Nanobody design against a Rhodovulum sulfidophilum RelE/ParE family toxin

The target is a type II toxin-antitoxin system RelE/ParE family toxin from Rhodovulum sulfidophilum.

Target sequence: MKIVRTKRYLKDLKRIRATEAEAEAVEQMIATNPEAGDVIQGLRGVRKIRFGLRNKGKSGGGRAIYFLMVNDDVAIMITAYMKKEQSDLTTTQRKAILKMLEDLHDD

Starting nanobody (the binder), numbered sequentially along the chain: EVQLVESGGGLVQTGGSLRLSCTASGSISGFLFMGWYRQVPGTQYELVAGIIGRRIKLYEDSVKGRFTISRDNAKNTLYLQMNSLKPEDTGMYYCAGRLFPDSSNSWGQGTQVTVSS

In silico complex, binder last:
Amino acid sequence: MKIVRTKRYLKDLKRIRATEAEAEAVEQMIATNPEAGDVIQGLRGVRKIRFGLRNKGKSGGGRAIYFLMVNDDVAIMITAYMKKEQSDLTTTQRKAILKMLEDLHDD
Amino acid sequence: EVQLVESGGGLVQTGGSLRLSCTASGSISGFLFMGWYRQVPGTQYELVAGIIGRRIKLYEDSVKGRFTISRDNAKNTLYLQMNSLKPEDTGMYYCAGRLFPDSSNSWGQGTQVTVSS
Repeated sequence: MKIVRTKRYLKDLKRIRATEAEAEAVEQMIATNPEAGDVIQGLRGVRKIRFGLRNKGKSGGGRAIYFLMVNDDVAIMITAYMKKEQSDLTTTQRKAILKMLEDLHDD
Repeated sequence: EVQLVESGGGLVQTGGSLRLSCTASGSISGFLFMGWYRQVPGTQYELVAGIIGRRIKLYEDSVKGRFTISRDNAKNTLYLQMNSLKPEDTGMYYCAGRLFPDSSNSWGQGTQVTVSS
């Protein structure tokens, strides 16, 4: 399976301080598992994988990668956010993801 | 329900060029993904080149720099320009498209590409 990194995703990884090794580990898991991540209701098939849970289970920040399984051969990495444990995406974040998906269809 | 029909295959000598076309029976503007796959009989399908939306292009490593994928939404057509062809490029080439990720794939019936020494 091929992993496509968007410019937005790469910028967001830096913003949340994800290392290259951490991102590659998540991407490899996606590339080898067609059922990777949790499907997010209402986001046109976008999935989430959380990573970097090194803070011993306190209510520290988690990091999540948001991606789309385009088909069995291709996954596209859309964005990444810092998430508190048990936090849902905000309305603003949901709208941003939907806009990113629309931008994939258009120029 | 959108039907895809490939054309432009044929016999060509090593070093030659071919341009494959894939014409849709309806609009391709809603396809998130379109791509070219190839198969040698008795093997699995291999993604040769793909395009996501209109600009994100990806290629199998052995064709990178030799093949160029493009799409023309106004003509409902996907193209594969194949340059510097090699015998190992021989196979049946299929066009595929997927509307937004929660739909099924559309496949063409294929066009044969044969590269002789």

All structures and outcomes here are computed, with no measured affinity behind them.

Step 1 makes G30I+L32F+F33Y in CDR1 of the starting design. For binding to the target, this is predicted to be about neutral. Binder L32 rests on target helix residues L104 and H105, and the larger F32 also reaches target L68 and I76. Binder Y33 keeps the old ring's contacts with target V70 and V74, while I30, like the glycine, only grazes target H105. The extra packing brings no clear gain, and the starting sequence remains the working design.

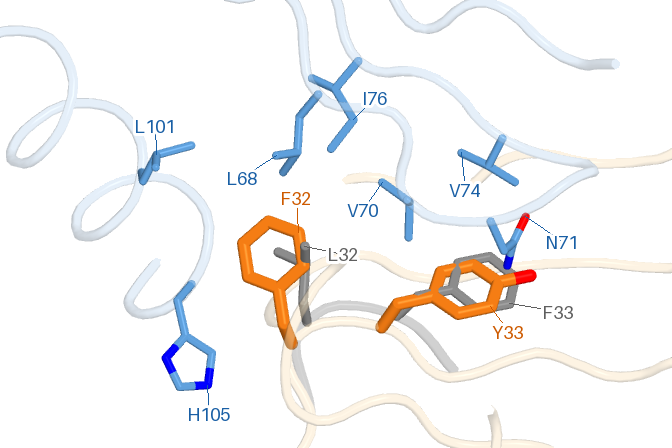
L32F and F33Y near target L68, V70, V74, I76 and H105, with old side chains in gray, new ones in orange and target residues in blue. Here and below, any dashes link polar atoms that lie close in one sampled model; the text counts only contacts that most of the models share.

Step 2 is L32H+I52N+F100E. Swapped into the working design, it is predicted to impair binding severely. Binder L32 lies on target L104 and H105, I52 in CDR2 on target I76, and F100 in CDR3 on target R44 and L101. With all three made polar, the binder cannot be placed reliably. Lost hydrophobic packing is the likely cause, though no edit can be singled out.

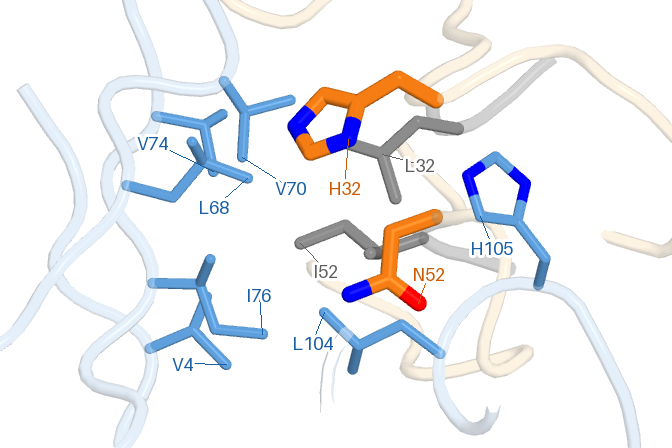
L32H and I52N laid onto the earlier pose, near target V74, I76, L104 and H105.

In step 3, the predicted effect of L32I+R54Y+Y59E on binding, judged against the working design, is roughly neutral. Binder I32 stays hydrophobic, adding target F67, M69 and L101 and a backbone hydrogen bond to target H105. In CDR2, Y54 settles against target H105 and D107, which the arginine only brushes. Binder E59 keeps the tyrosine's hydrogen bond to target K2, which runs through the backbone. The added contacts do not explain the flat result, and the edits are not kept.

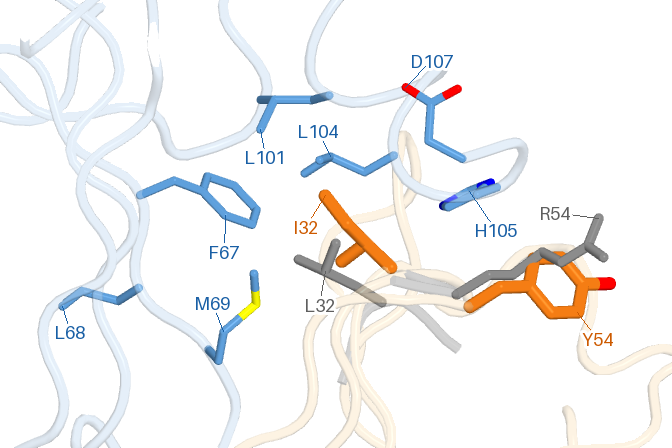
L32I and R54Y near target F67, M69, L101, L104, H105 and D107.

Step 4 tries F31L+L32I+L58P, which pushes predicted binding sharply downward. No dependable pose emerges. L32I is tolerated in step 3, so suspicion falls on its companions. Binder F31 hardly meets target H105 but may shape CDR1. Binder L58 covers target strand residues V4 and V74, and proline there could distort the backbone beside the hydrogen bond from binder Y59 to target K2.

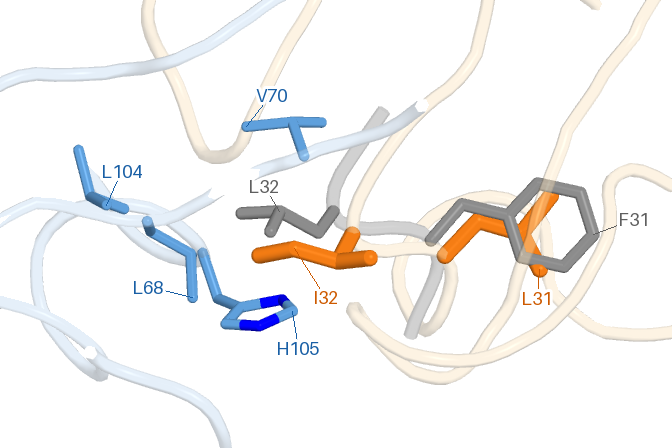
L32I and F31L laid onto the earlier pose, near target L68, V70, L104 and H105.

Assuming the binder acquires F31R+Y59R+N105H in step 5, the complex is expected to be less stable. The new binder histidine in CDR3 hydrogen-bonds to target N71, where the asparagine has no lasting contact. However, binder R59 loses the backbone bond to target K2, perhaps through repulsion between positive charges. Binder R31 finds no partner, and binder F100 slips off target L101. The working design is unchanged.

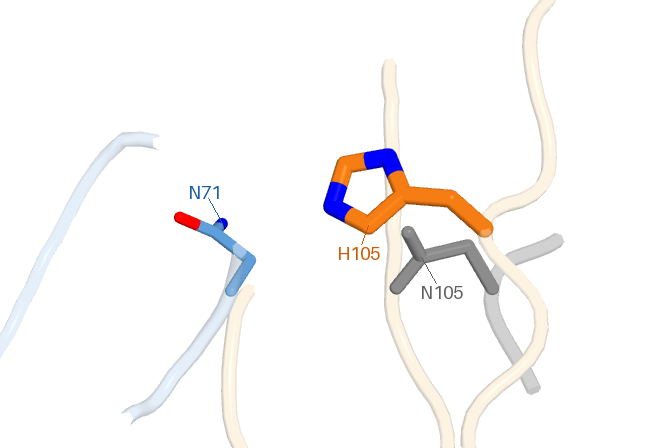
Binder N105H beside target N71.

Step 6 makes L32F+F33Y+P101K, which is predicted to be beneficial for binding. Binder F32 again spans target L68, I76, L104 and H105, and Y33 covers target V70 and V74. In CDR3, binder K101 makes a backbone hydrogen bond to target R44, which the proline scarcely touches. Binder R98 also gains a bond to that arginine's backbone and packs against target L68 and V70. Removing proline may let the loop settle, but the comparison with step 1 does not isolate this, since G30I also differs. All three edits enter the working design.

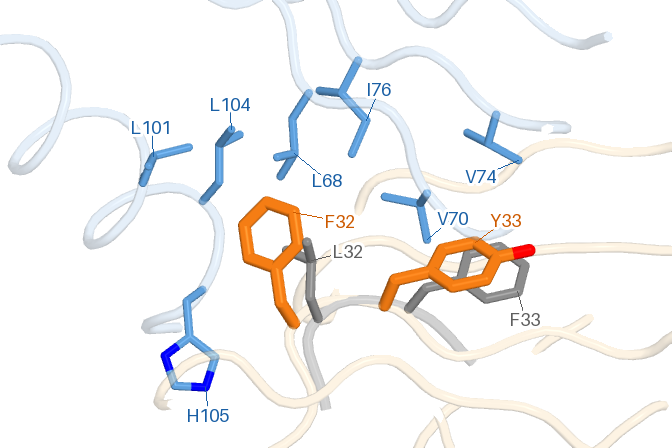
L32F and F33Y near target L68, V70, V74, I76, L104 and H105.

Swapped into that design in step 7, L58V+R98K+F100L boosts predicted binding. Binder K98 gives up the arginine's bond to target R44 and moves from target L68 and V70 onto F67 and M69. Binder F32 also shifts onto that pair, and Y33 gains target M69. Binder L100 retains target R44 and H105 but loses target L101, E102 and the backbone bond to R44, while V58 loosens its hold on target K2 and V74. The smaller side chains may allow a better fit around target F67 and M69, although the contacts alone leave the gain unclear. The three edits are carried forward.

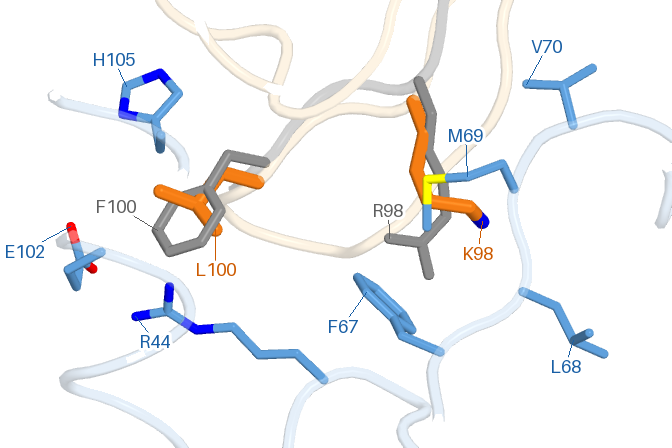
F100L and R98K near target R44, F67, L68, M69, V70, E102 and H105.

In step 8, the effect of G30D+F31L+F32Y, judged against the working design, is a large reduction in predicted binding. The variant has no trustworthy pose. Binder F32 sits among target F67, M69, I76, L101, L104 and H105, mostly nonpolar surroundings that may not accommodate a tyrosine hydroxyl. The other two positions only skim target H105, but D30 adds a charge and F31L recurs from step 4, so either could contribute.

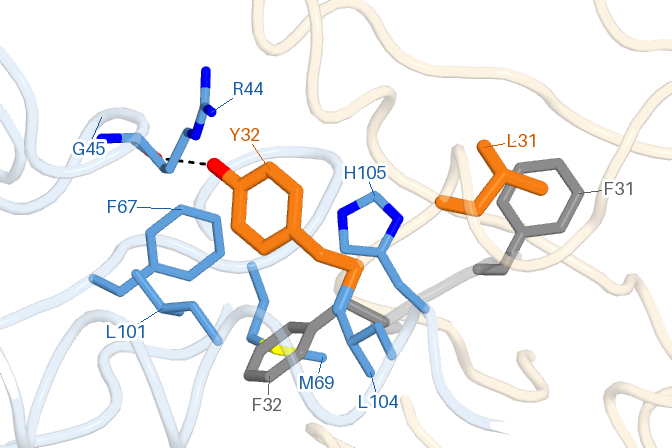
F32Y and F31L near target F67, M69, L101, L104 and H105.

Step 9, Y33K+K101L+N105S, drives predicted binding far downward. Binder Y33 covers target M69 and V70, binder N105 also leans on target V70, and binder K101 now has little contact with target R44. After the edits the pose is undetermined. Putting a charge in place of a ring on this nonpolar patch is a plausible cause, and the smaller serine could uncover it further.

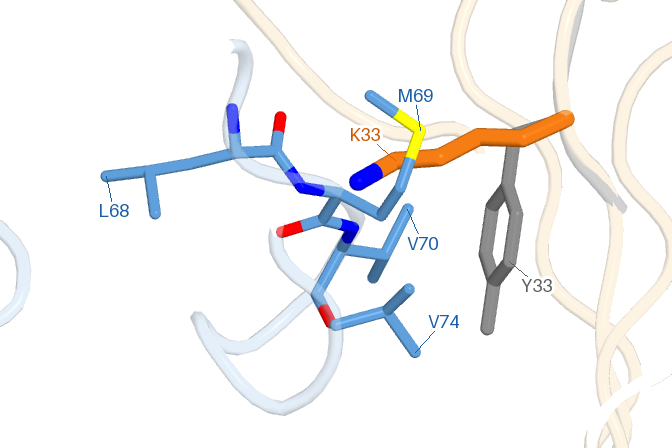
Y33K laid onto the earlier pose, near target L68, M69, V70 and V74.

If the binder takes on F31T+F32L+I52W in step 10, the modelled complex is much less stable. Binder W52 reaches beyond the isoleucine's partner, target I76, to target F67, I78, M100 and L101. Binder L32 loses the phenylalanine's packing and, like T31, merely brushes target L104. The tryptophan appears to crowd into the site that F32 fills, and its many contacts do not rescue the design.

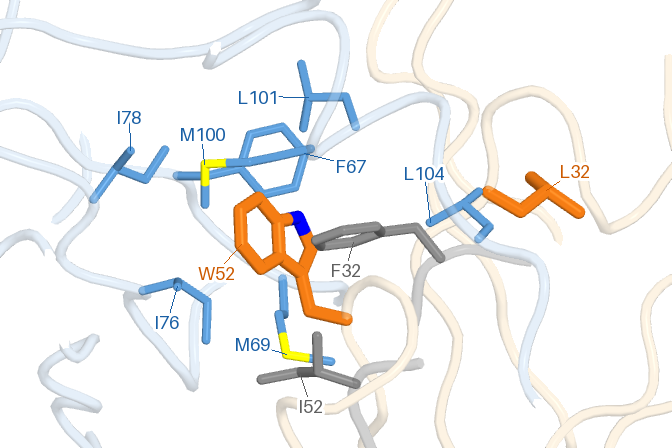
I52W and F32L near target F67, M69, I76, I78, M100, L101 and L104.

Step 11 is Y33F+D102T+S103L, predicted to be detrimental to binding. Binder F33 keeps target M69 and V70 and adds V74, and binder position 102 stays clear of the target. In CDR3, binder S103 hydrogen-bonds to the backbone of target R44, whereas L103 simply packs against target R44 and F67. Losing that bond may explain the decline, and binder A96 also leaves target V70.

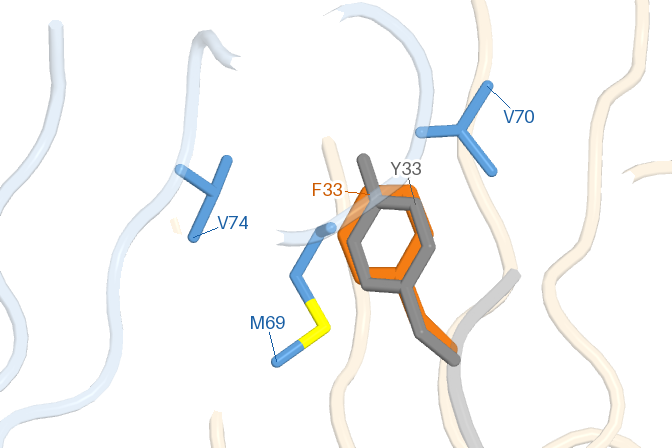
Y33F beside target M69, V70 and V74.

Introduced into the working design in step 12, G30H+K98V+L100E greatly impairs predicted binding. Binder E100 turns the leucine's packing on target R44 into a salt bridge, and H30 has no stable contact. The short V98 no longer reaches target F67 and M69. The pose shifts, taking binder F32 off the same pair and breaking the backbone bond from binder S29 to target H105. The salt bridge seems a poor exchange for these losses.

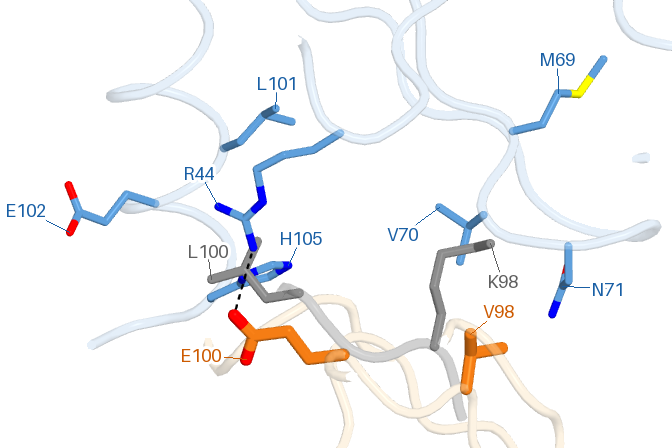
L100E and K98V near target R44, M69, V70, N71 and H105.

In step 13, the computed effect of S29N+R54D+S103D on binding is a steep reduction from the working design. Binder N29 loses the serine's backbone bond to target H105, and D103 trades the bond to the target R44 backbone for packing on target R44 and G45. Binder D54 moves from target D107 to H105, perhaps repelled by the target's acidic C-terminus. Any of these could contribute.

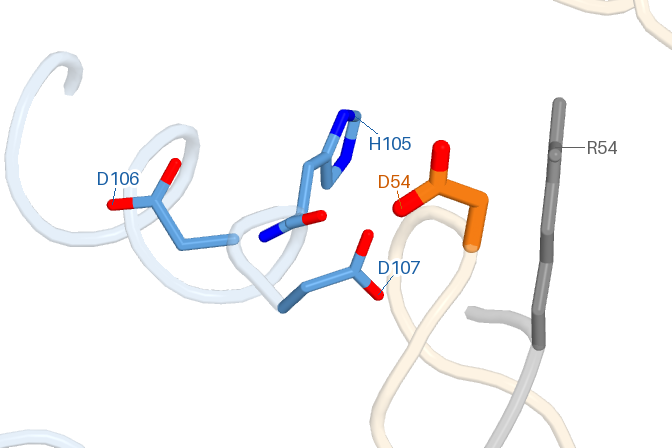
R54D beside target H105, D106 and D107.

Step 14 makes L99D+D102T+S103L in CDR3 and pushes predicted binding downward. Binder positions 99 and 102 have no lasting target contact before or after. Binder L103 rests on target R44, G45 and F67 without the serine's hydrogen bond, and binder L100 moves from target H105 to F67. The resemblance to step 11 points to S103L, but D102T accompanies it both times and could affect the loop's shape.

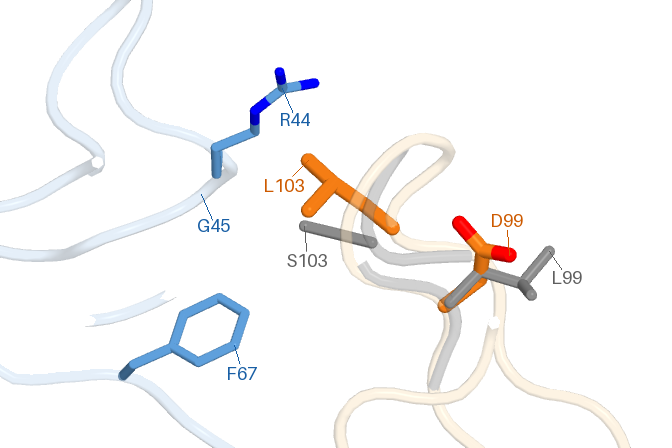
S103L and L99D near target R44, G45 and F67.

With G30R+F32W+A96L in step 15, the complex is expected to be far less stable. Binder W32 hydrogen-bonds to the backbone of target L101 but loses the phenylalanine's packing on target F67 and M69. Binder R30 finds no partner. At the base of CDR3, L96 loses the alanine's contact with target V70, and binder framework residue Y37 lets go of V70 too. The added bulk probably disturbs a close fit.

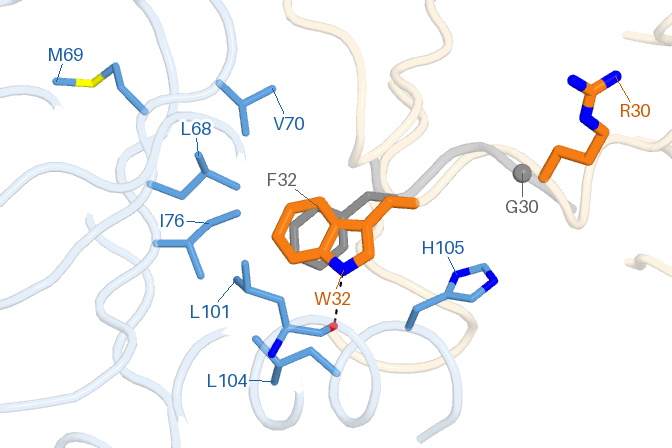
F32W and G30R near target L68, M69, V70, I76, L101, L104 and H105.

Step 16, I52V+R54S+N105K, is predicted to be strongly detrimental to binding. Binder V52 and S54 keep their predecessors' partners, target I76 and D107, and binder K105 trades packing on target V70 for a salt bridge with target D73. Yet binder F32 loses target F67 and M69, and binder S29 loses its bond to target H105. These indirect losses may account for the drop, though which edit causes them is unclear.

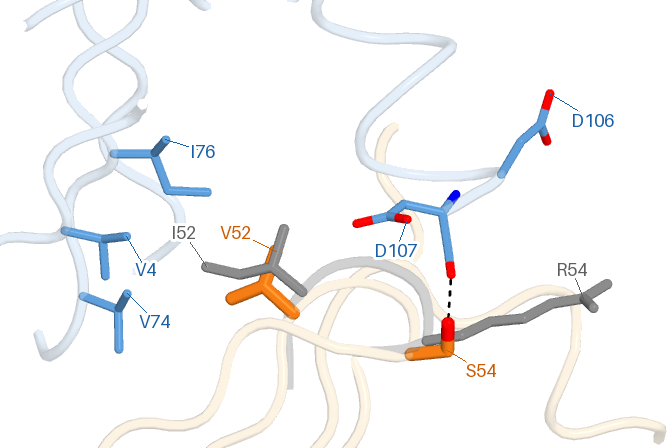
I52V and R54S near target V74, I76, D106 and D107.

The best design overall is the working design from step 7, which carries L32F+F33Y+L58V+R98K+F100L+P101K. It is predicted to bind far better than the start, with a confidently modelled interface.

Final sequence: EVQLVESGGGLVQTGGSLRLSCTASGSISGFFYMGWYRQVPGTQYELVAGIIGRRIKVYEDSVKGRFTISRDNAKNTLYLQMNSLKPEDTGMYYCAGKLLKDSSNSWGQGTQVTVSS

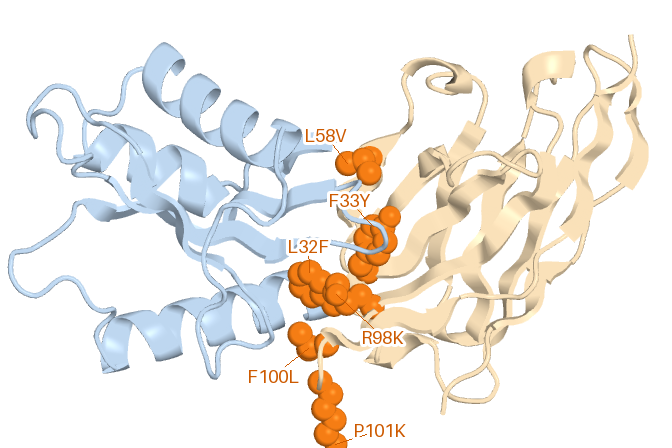
The whole final complex, with the target in pale blue, the binder in pale orange and side chains that differ from the start as orange spheres.

Against this target, the predictions favor covering the largely hydrophobic surface formed by target F67, M69, V70, I76, L101, L104 and H105. Binder position 32 is central, and the best design has phenylalanine there. Around it, the favored arrangement has an aromatic ring at binder 33 on target M69 and V70, isoleucine at 52 on target I76, a long lysine at 98 on target F67 and M69, and leucine at 100 on target R44 and H105. Binder Y37, A96, N105 and W107 close around target V70.

At the rim, the predictions favor keeping the hydrogen bonds from binder S29 to target H105, binder S103 to the target R44 backbone, and binder Y59 to target K2. Charges are complementary there, with binder R54 and R55 beside target D107 and binder D61 paired with target K2.

Because edits always come in groups, the cautions are inferences. The predictions disfavor polar or oversized side chains at binder 32 and 52, charge at 33, proline at 58, and replacing F31 or S103. They also disfavor gaining a salt bridge or hydrogen bond at the cost of packing on target F67 and M69.